# Antibody designs against a DUF3562 protein

The target is a DUF3562 domain-containing protein from Actinomycetes, possibly just one domain of it.

Target sequence: MDRADEMRALTDVRARLQEHFPQLDADVVEAAVRLAHSELTGPVRDFVPVLVEHAARDRLAFAVRDDTGGGGPTPAAATDG

Starting antibody Fv, numbered sequentially along each chain: VH: EVQLVESGGGLIQPGGSLRLSCAASGLTLDDYSMHWVRQAPGKGLEWVSVLYLSGKPSYADSVKGRFTISRNNSKNTLYLQMNSLRAEDTAIYYCARFEFIGLESWGQGTLVTVSS VL: DIQMTQSPSSVSASVGDRVTITCRASQGIGKFVAWYQQKPGKAPQLLIYAASTLESGVPPRFSGSGSGTDFTLTITSLQPEDFASYYCQQNANGPPRTFGGGTKVEIK

In silico complex, binder last:
Amino acid sequence: MDRADEMRALTDVRARLQEHFPQLDADVVEAAVRLAHSELTGPVRDFVPVLVEHAARDRLAFAVRDDTGGGGPTPAAATDG
Amino acid sequence: EVQLVESGGGLIQPGGSLRLSCAASGLTLDDYSMHWVRQAPGKGLEWVSVLYLSGKPSYADSVKGRFTISRNNSKNTLYLQMNSLRAEDTAIYYCARFEFIGLESWGQGTLVTVSS
Amino acid sequence: DIQMTQSPSSVSASVGDRVTITCRASQGIGKFVAWYQQKPGKAPQLLIYAASTLESGVPPRFSGSGSGTDFTLTITSLQPEDFASYYCQQNANGPPRTFGGGTKVEIK
């Protein structure tokens, strides 16, 4: 996977995450994807979009969680697979 | 080192136009959402506009239809075109880079004064 | 639009004092709050993002807490360089990215 293909795949990742978190501003989703992507530096690039999507989704799910009520449900539904 | 430098502010009469520039170094602007925030003299911070990574803009209601945010990637520069200026647009205008849940890097600001 | 009600608008304090600043959002916003410090004549600087995470280089005497609608910035031992204005900002919903009204911390 070359860089252009990787960047196109990240555009699709941002779109899917925005659909999953429609209440979040797009720049929050963009930042989560960029941070997850920046952490992946290995030479094998074929799994980068999948790993980015999972890490960014987890970061966003954690940030939307409301801690003040105590005992609220954990957002376990963020994973599909 | 990340630096954002605003320019283009000045004194203008009501109804006039100005274009603000935000020159960036130490970062590539098209990797980040970029924001404009203003502060009237002696007042608090007011969000003005964002240009998303996608190139989609959004604006505060108070400036919608009068202000246009844009960027030139080859010059690594963000712009705010301000038309139909009003006295209440008088402020220091800051550009800022969005990082996860916060505006991490800010410029020093440029003063716009709208007065007859 | 989400309103951020910040209080107090000002506080007079001495070096060594504990200062607490609060923001309340008009609806639940999770942890999507940032706090900024602004010294006179300077641009704002990010102190805290995601309600409680300190930005790099921020002294540990600053802390943030809260989730949902109620958020707090605390300075546990006020230093001379902390006399400044402080602002909260919500970043949860789309525009506008609303700021609180600000809190000026002044020397007593």

All structures and binding effects described here come from prediction, not laboratory measurement.

## Design 1

Problem: What happens with heavy-chain p.Ser33Thr/p.Phe100Ser and light-chain p.Gly94Ile?

Solution: Computed binding goes down, and the model finds no reliable arrangement. Before the swaps, Ser33 in CDR-H1 hydrogen-bonds to target Glu30, and Phe100 in CDR-H3 lies against hydrophobic target residues including Val28, Leu35 and Leu60. Losing that ring is a plausible cause, though no swap is isolated.

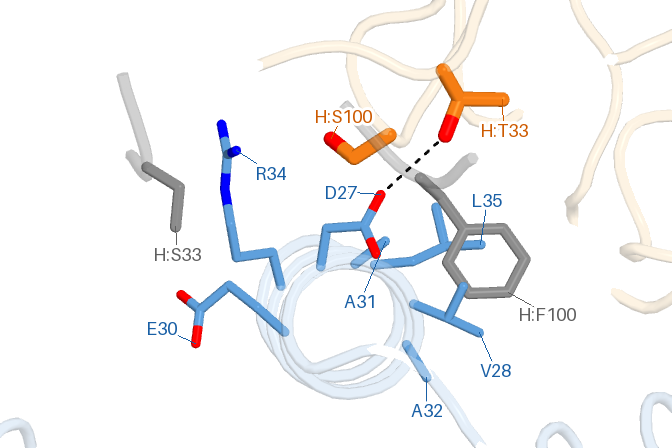
Heavy-chain p.Ser33Thr/p.Phe100Ser near target Asp27, Glu30 and Leu35, with old side chains gray, new ones orange and target residues blue. Dashes in these pictures mark polar contacts in a single prediction; the text counts only contacts that most of the models share.

## Design 2

Problem: How does heavy-chain p.Tyr52Arg fare in CDR-H2?

Solution: It is predicted to bind more tightly and becomes the working design. Tyrosine rests along target Asp25, Ala26 and Asp27, hydrogen-bonding to Asp25. Arginine trades these contacts for a salt bridge with Asp25, so its positive charge probably suits this acidic patch.

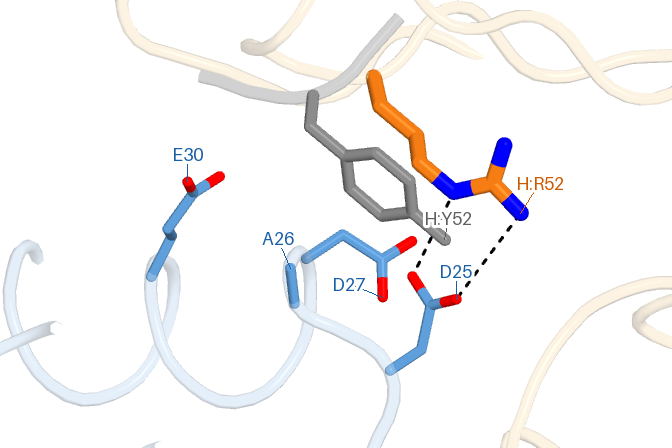
Heavy-chain p.Tyr52Arg beside target Asp25, Ala26 and Asp27.

## Design 3

Problem: What does heavy-chain p.Phe100Tyr do?

Solution: Computed binding is essentially unchanged, so Phe100 stays. Tyrosine gives up target Val28 and Leu60 but meets Ala31 and Leu35, and hydrogen-bonds to the Arg59 backbone. The gains and losses apparently cancel.

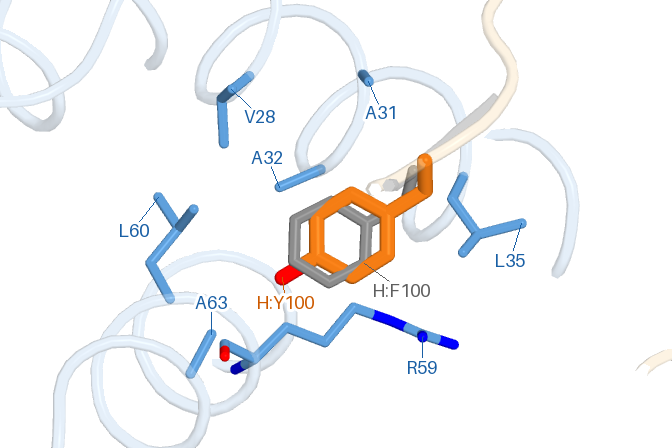
Heavy-chain p.Phe100Tyr among target Val28, Leu35, Arg59 and Leu60.

## Design 4

Problem: What follows from light-chain p.Phe32Tyr in CDR-L1?

Solution: This swap is predicted to impair binding severely, and no dependable pose emerges. Phenylalanine nestles against target Leu24, Ala63 and Val64. That nonpolar patch may lack room, or a hydrogen-bond partner, for the added hydroxyl.

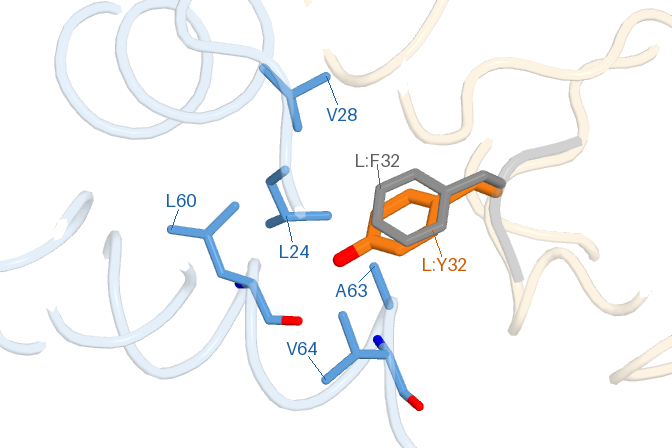
Light-chain p.Phe32Tyr, laid onto the earlier pose, near target Leu24, Ala63 and Val64.

## Design 5

Problem: How does light-chain p.Ala92Gly/p.Asn93Met perform in CDR-L3?

Solution: The pair is superior by the score and joins the working design. The pose shifts, and Gly92 makes a backbone-to-backbone hydrogen bond with target Asp25, where alanine has no stable contact. Met93, like asparagine, only grazes the target. Glycine's flexibility may help the loop approach, but the swaps are not separated.

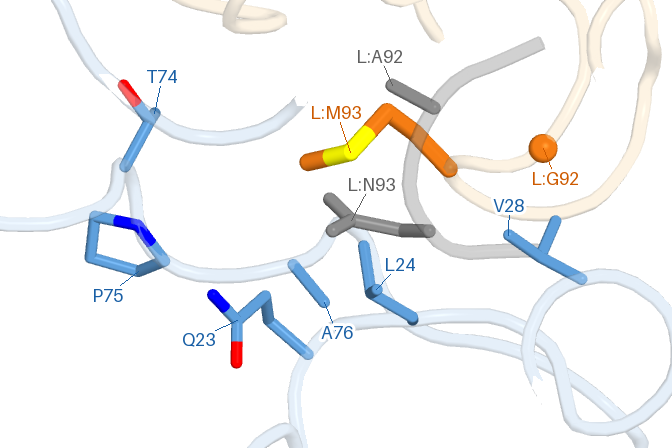
Light-chain p.Ala92Gly/p.Asn93Met near target Gln23 and Leu24, with the old binder laid onto the new pose.

## Design 6

Problem: What comes of heavy-chain p.Arg52Trp with light-chain p.Gly30Val?

Solution: Computed binding drops sharply, leaving the pose uncertain. Tryptophan cannot reproduce Arg52's salt bridge to target Asp25, while valine adds bulk where Gly30 skims target Ala63 and Val64. Either could be responsible.

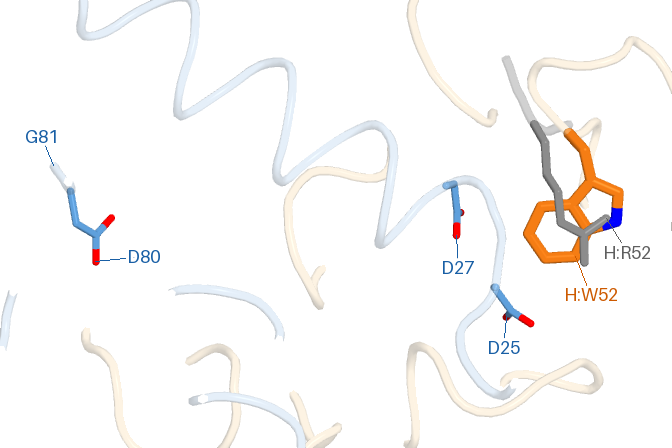
Heavy-chain p.Arg52Trp near target Asp25 and Asp27.

## Design 7

Problem: What is the effect of light-chain p.Lys31Glu/p.Met93Trp?

Solution: The design is predicted to bind much more weakly. Lys31 forms a salt bridge with target Asp67 and hydrogen-bonds to the backbone of Phe62, Ala63 and Arg65. In a shifted pose, Glu31 pairs with target Arg59 instead, and Trp93 meets target Leu24, Val64 and Asp67. These new contacts apparently cannot replace the lysine's network and heavy-chain Glu99's lost bonds to target Arg34.

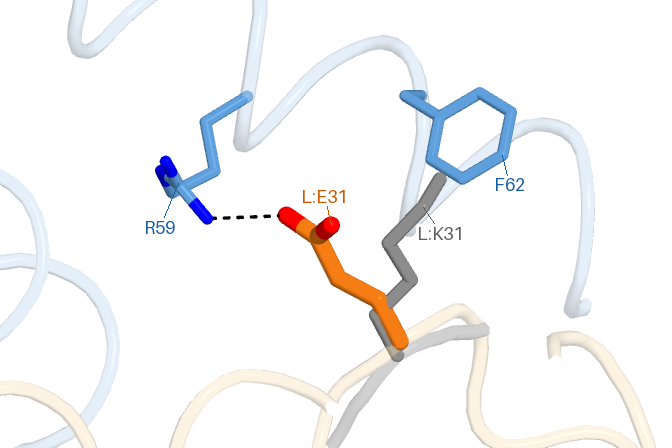
Light-chain p.Lys31Glu near target Arg59 and Phe62, with the old binder laid onto the new pose.

## Design 8

Problem: How does heavy-chain p.Arg52Tyr fare alongside light-chain p.Pro95Val?

Solution: Computed binding goes up, and both swaps are kept. Tyr52 forgoes the salt bridge to target Asp25 and lies against Ala26 and Asp27, while heavy-chain His35 gains a hydrogen bond to that Asp27. Position 95 remains peripheral. Since arginine is favored in design 2, the altered CDR-L3 may matter, though the contacts do not show how.

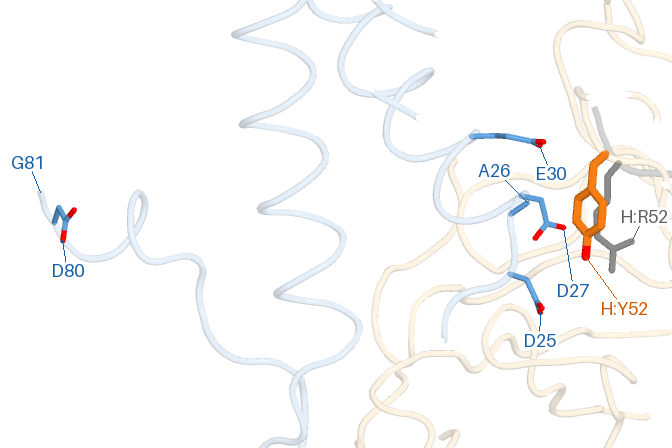
Heavy-chain p.Arg52Tyr beside target Asp25, Ala26 and Asp27.

## Design 9

Problem: What does light-chain p.Phe32Ala/p.Gly92Asp do?

Solution: It is far inferior by the score, with no trustworthy pose. Alanine removes the ring that covers target Leu24, Val28, Ala63 and Val64. Aspartate brings negative charge where Gly92 bonds to target Asp25. Lost packing and repulsion are both plausible causes.

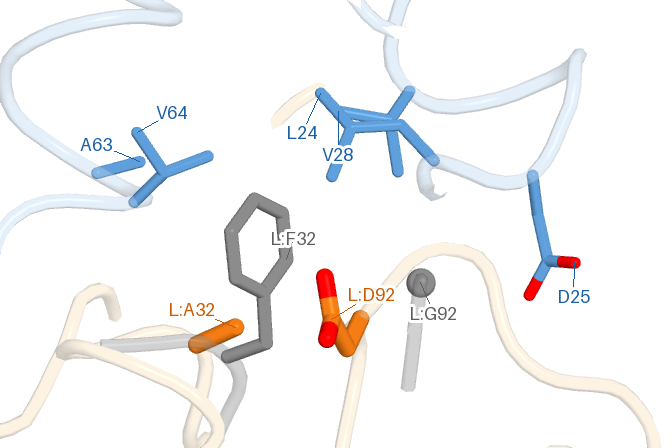
Light-chain p.Phe32Ala/p.Gly92Asp, laid onto the earlier pose, near target Leu24, Asp25 and Val64.

## Design 10

Problem: What happens with light-chain p.Gly30Ile/p.Phe32Gln?

Solution: The pair is predicted to impair binding. Ile30 gains contact with target Val64. Gln32 keeps target Leu24 and hydrogen-bonds to the Ala63 backbone, but loses Val28 and Val64. Neighboring light-chain Lys31 loses its own bond to target Ala63. A polar amide may cover this patch poorly.

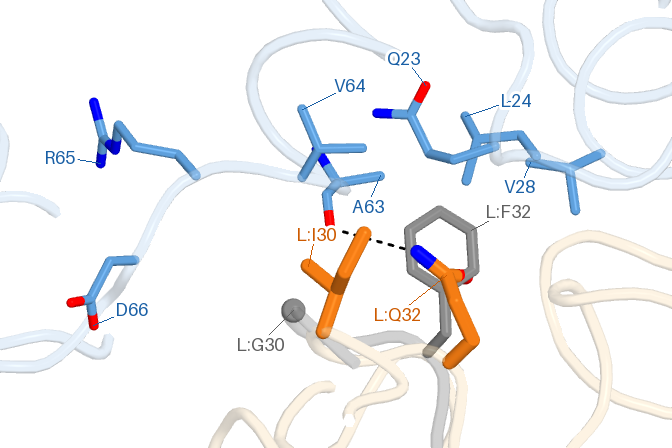
Light-chain p.Gly30Ile/p.Phe32Gln near target Leu24, Ala63 and Val64.

## Design 11

Problem: How does heavy-chain p.Leu53Arg perform with light-chain p.Gly94Ser/p.Val95Ile?

Solution: Computed binding goes down. Arg53 still touches target Glu30, but loses leucine's backbone hydrogen bond to it and sits near the like-charged target Arg14. Ser94 loses glycine's backbone bond to target Asp25, and Ile95 stays marginal. Repulsion and lost bonds may both contribute.

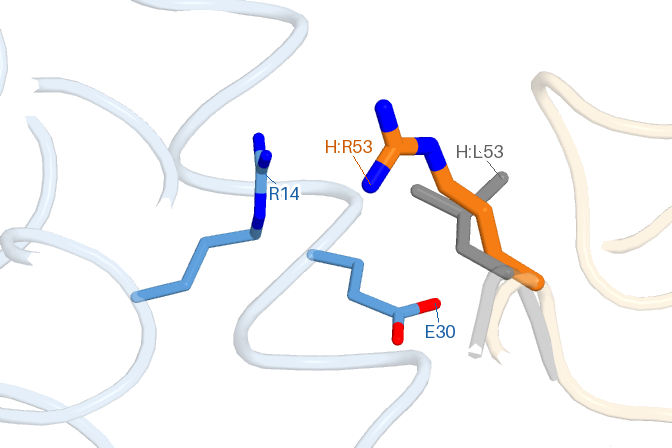
Heavy-chain p.Leu53Arg near target Arg14 and Glu30.

## Design 12

Problem: What follows from heavy-chain p.Ser33Ala/p.Glu99Met with light-chain p.Phe32Leu?

Solution: The combination is predicted to improve binding and becomes the working design. Ala33 keeps target Asp27 but drops the hydrogen bond to Glu30. Met99 replaces a salt bridge to target Arg34 with a backbone hydrogen bond. Leu32 retains target Leu24, Ala63 and Val64, and heavy-chain Phe100 gains target Ala32. Nonpolar fit may outweigh the lost polar contacts, but no single swap can be credited.

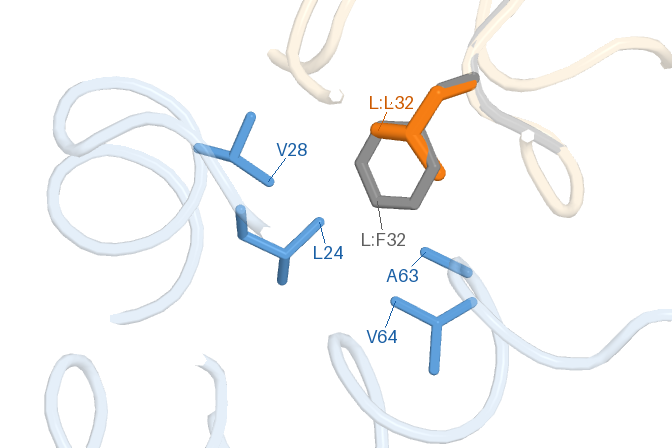
Light-chain p.Phe32Leu among target Leu24, Val28, Ala63 and Val64.

## Design 13

Problem: What comes of light-chain p.Gly30Ala/p.Gly92Ser?

Solution: This design is predicted to bind more weakly. Ala30 touches target Val64, but light-chain Leu32 loses target Ala63 and Val64. Ser92 lacks glycine's backbone bond to target Asp25. Even small side chains may disturb these loops.

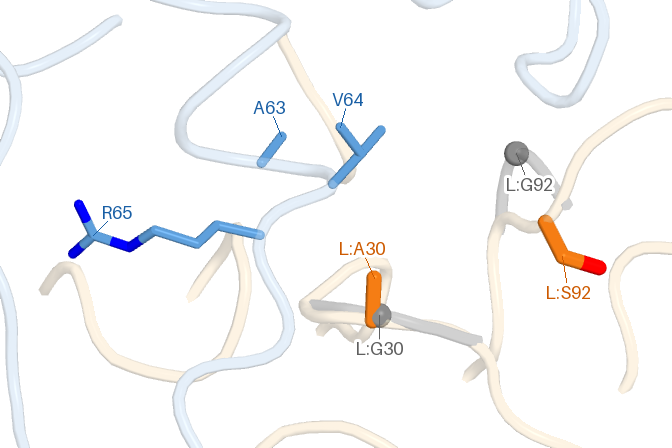
Light-chain p.Gly30Ala/p.Gly92Ser with target Ala63, Val64 and Arg65, the old binder laid onto the new pose.

## Design 14

Problem: What does heavy-chain p.Tyr52Ala do with light-chain p.Leu32Phe?

Solution: Computed binding falls steeply. Ala52 loses target Ala26 and scarcely reaches Asp27, and heavy-chain His35 loses its bond to that aspartate. Phe32 keeps leucine's contacts and adds target Val28. Because earlier working designs accommodate Phe32, removing the tyrosine ring is the likelier cause.

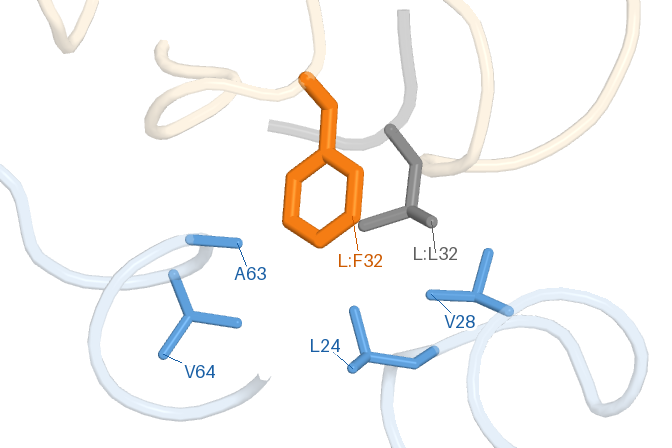
Light-chain p.Leu32Phe among target Leu24, Val28, Ala63 and Val64.

## Design 15

Problem: How does heavy-chain p.Tyr52Lys/p.Leu53Ile/p.Ser54Asn fare?

Solution: It is inferior by the score. Lys52 touches target Asp27 but loses Ala26 and forms no salt bridge. Ile53 loses the backbone bond to target Glu30, and Asn54 makes no lasting contact. Positive charge alone seems insufficient at position 52, though the other swaps cloud the comparison.

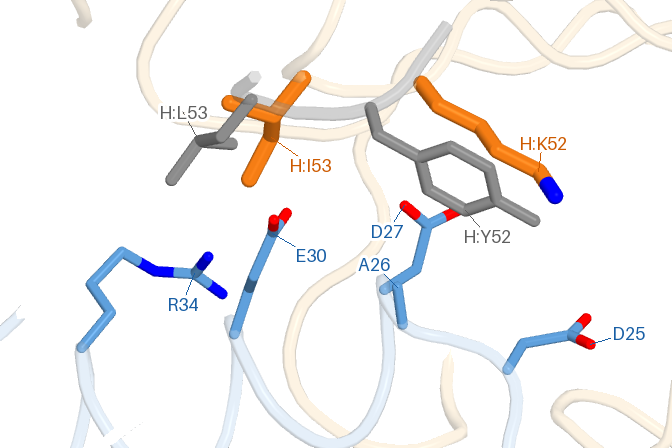
Heavy-chain p.Tyr52Lys/p.Leu53Ile near target Asp25, Asp27 and Glu30.

## Design 16

Problem: What happens with heavy-chain p.Phe100Thr and light-chain p.Lys31Arg?

Solution: The swaps are predicted to impair binding. Arg31 reproduces lysine's contacts, including the salt bridge to target Asp67. Thr100 keeps only target Leu35 from phenylalanine's broad footprint, making it the more probable cause.

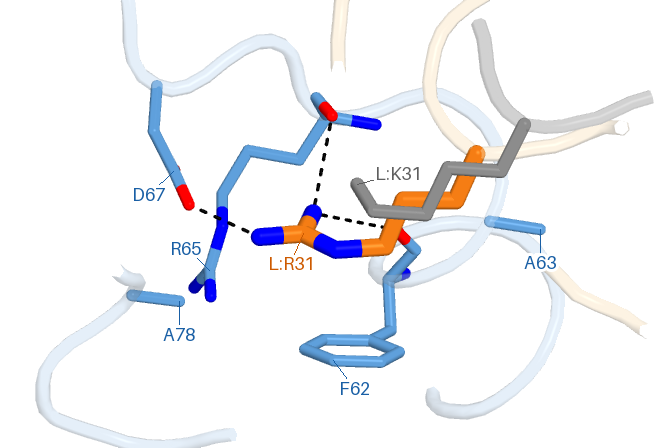
Light-chain p.Lys31Arg near target Phe62, Arg65 and Asp67.

## Design 17

Problem: What does heavy-chain p.Phe100Asn do alone?

Solution: Computed binding goes down, so Phe100 remains. Phenylalanine spans target Val28, Ala31, Ala32, Leu35, Arg59, Leu60 and Ala63, whereas asparagine merely brushes Leu35. A small polar side chain apparently cannot fill this largely hydrophobic site.

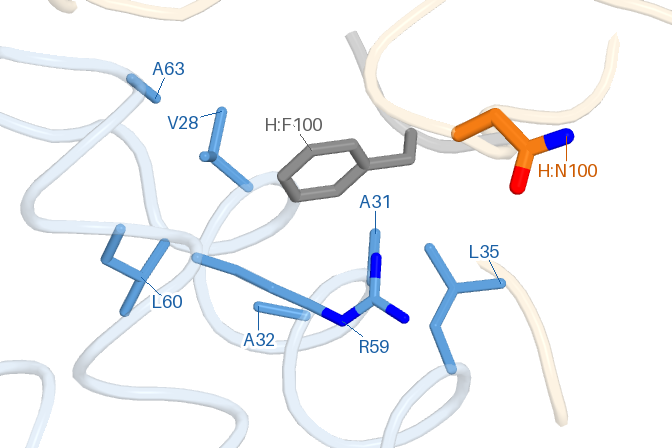
Heavy-chain p.Phe100Asn among target Val28, Leu35 and Leu60.

## What the predictions favor

Design 12 is the best overall, predicted to bind far more tightly than the start, with a confidently modelled interface. It carries heavy-chain p.Ser33Ala/p.Glu99Met and light-chain p.Phe32Leu/p.Ala92Gly/p.Asn93Met/p.Pro95Val.

Final sequence: VH: EVQLVESGGGLIQPGGSLRLSCAASGLTLDDYAMHWVRQAPGKGLEWVSVLYLSGKPSYADSVKGRFTISRNNSKNTLYLQMNSLRAEDTAIYYCARFMFIGLESWGQGTLVTVSS VL: DIQMTQSPSSVSASVGDRVTITCRASQGIGKLVAWYQQKPGKAPQLLIYAASTLESGVPPRFSGSGSGTDFTLTITSLQPEDFASYYCQQNGMGVPRTFGGGTKVEIK

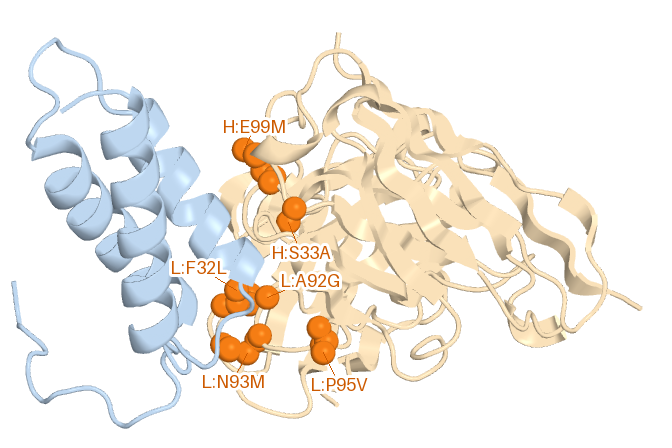
The final complex, with the target pale blue, the binder pale orange and side chains that differ from the start as orange spheres.

The predictions favor hydrophobic cover for the target's helices: phenylalanine or tyrosine at heavy-chain 100, and leucine or phenylalanine at light-chain 32. Around target Asp25 and Asp27, they favor tyrosine or, depending on context, arginine at heavy-chain 52, with light-chain Gly92 and Gly94 offering backbone hydrogen bonds. Heavy-chain His35 and light-chain Arg97 also engage these aspartates, but are never varied. Light-chain 31 appears to need a long, positive side chain for target Asp67 and the nearby backbone.

The clearest things to avoid are a small polar residue at heavy-chain 100 and tyrosine at light-chain 32. Less certainly, because those swaps come in combination, the predictions disfavor replacing light-chain Gly30, Gly92 or Gly94, reversing the charge at light-chain 31, putting alanine or tryptophan at heavy-chain 52, and placing arginine at heavy-chain 53 near target Arg14.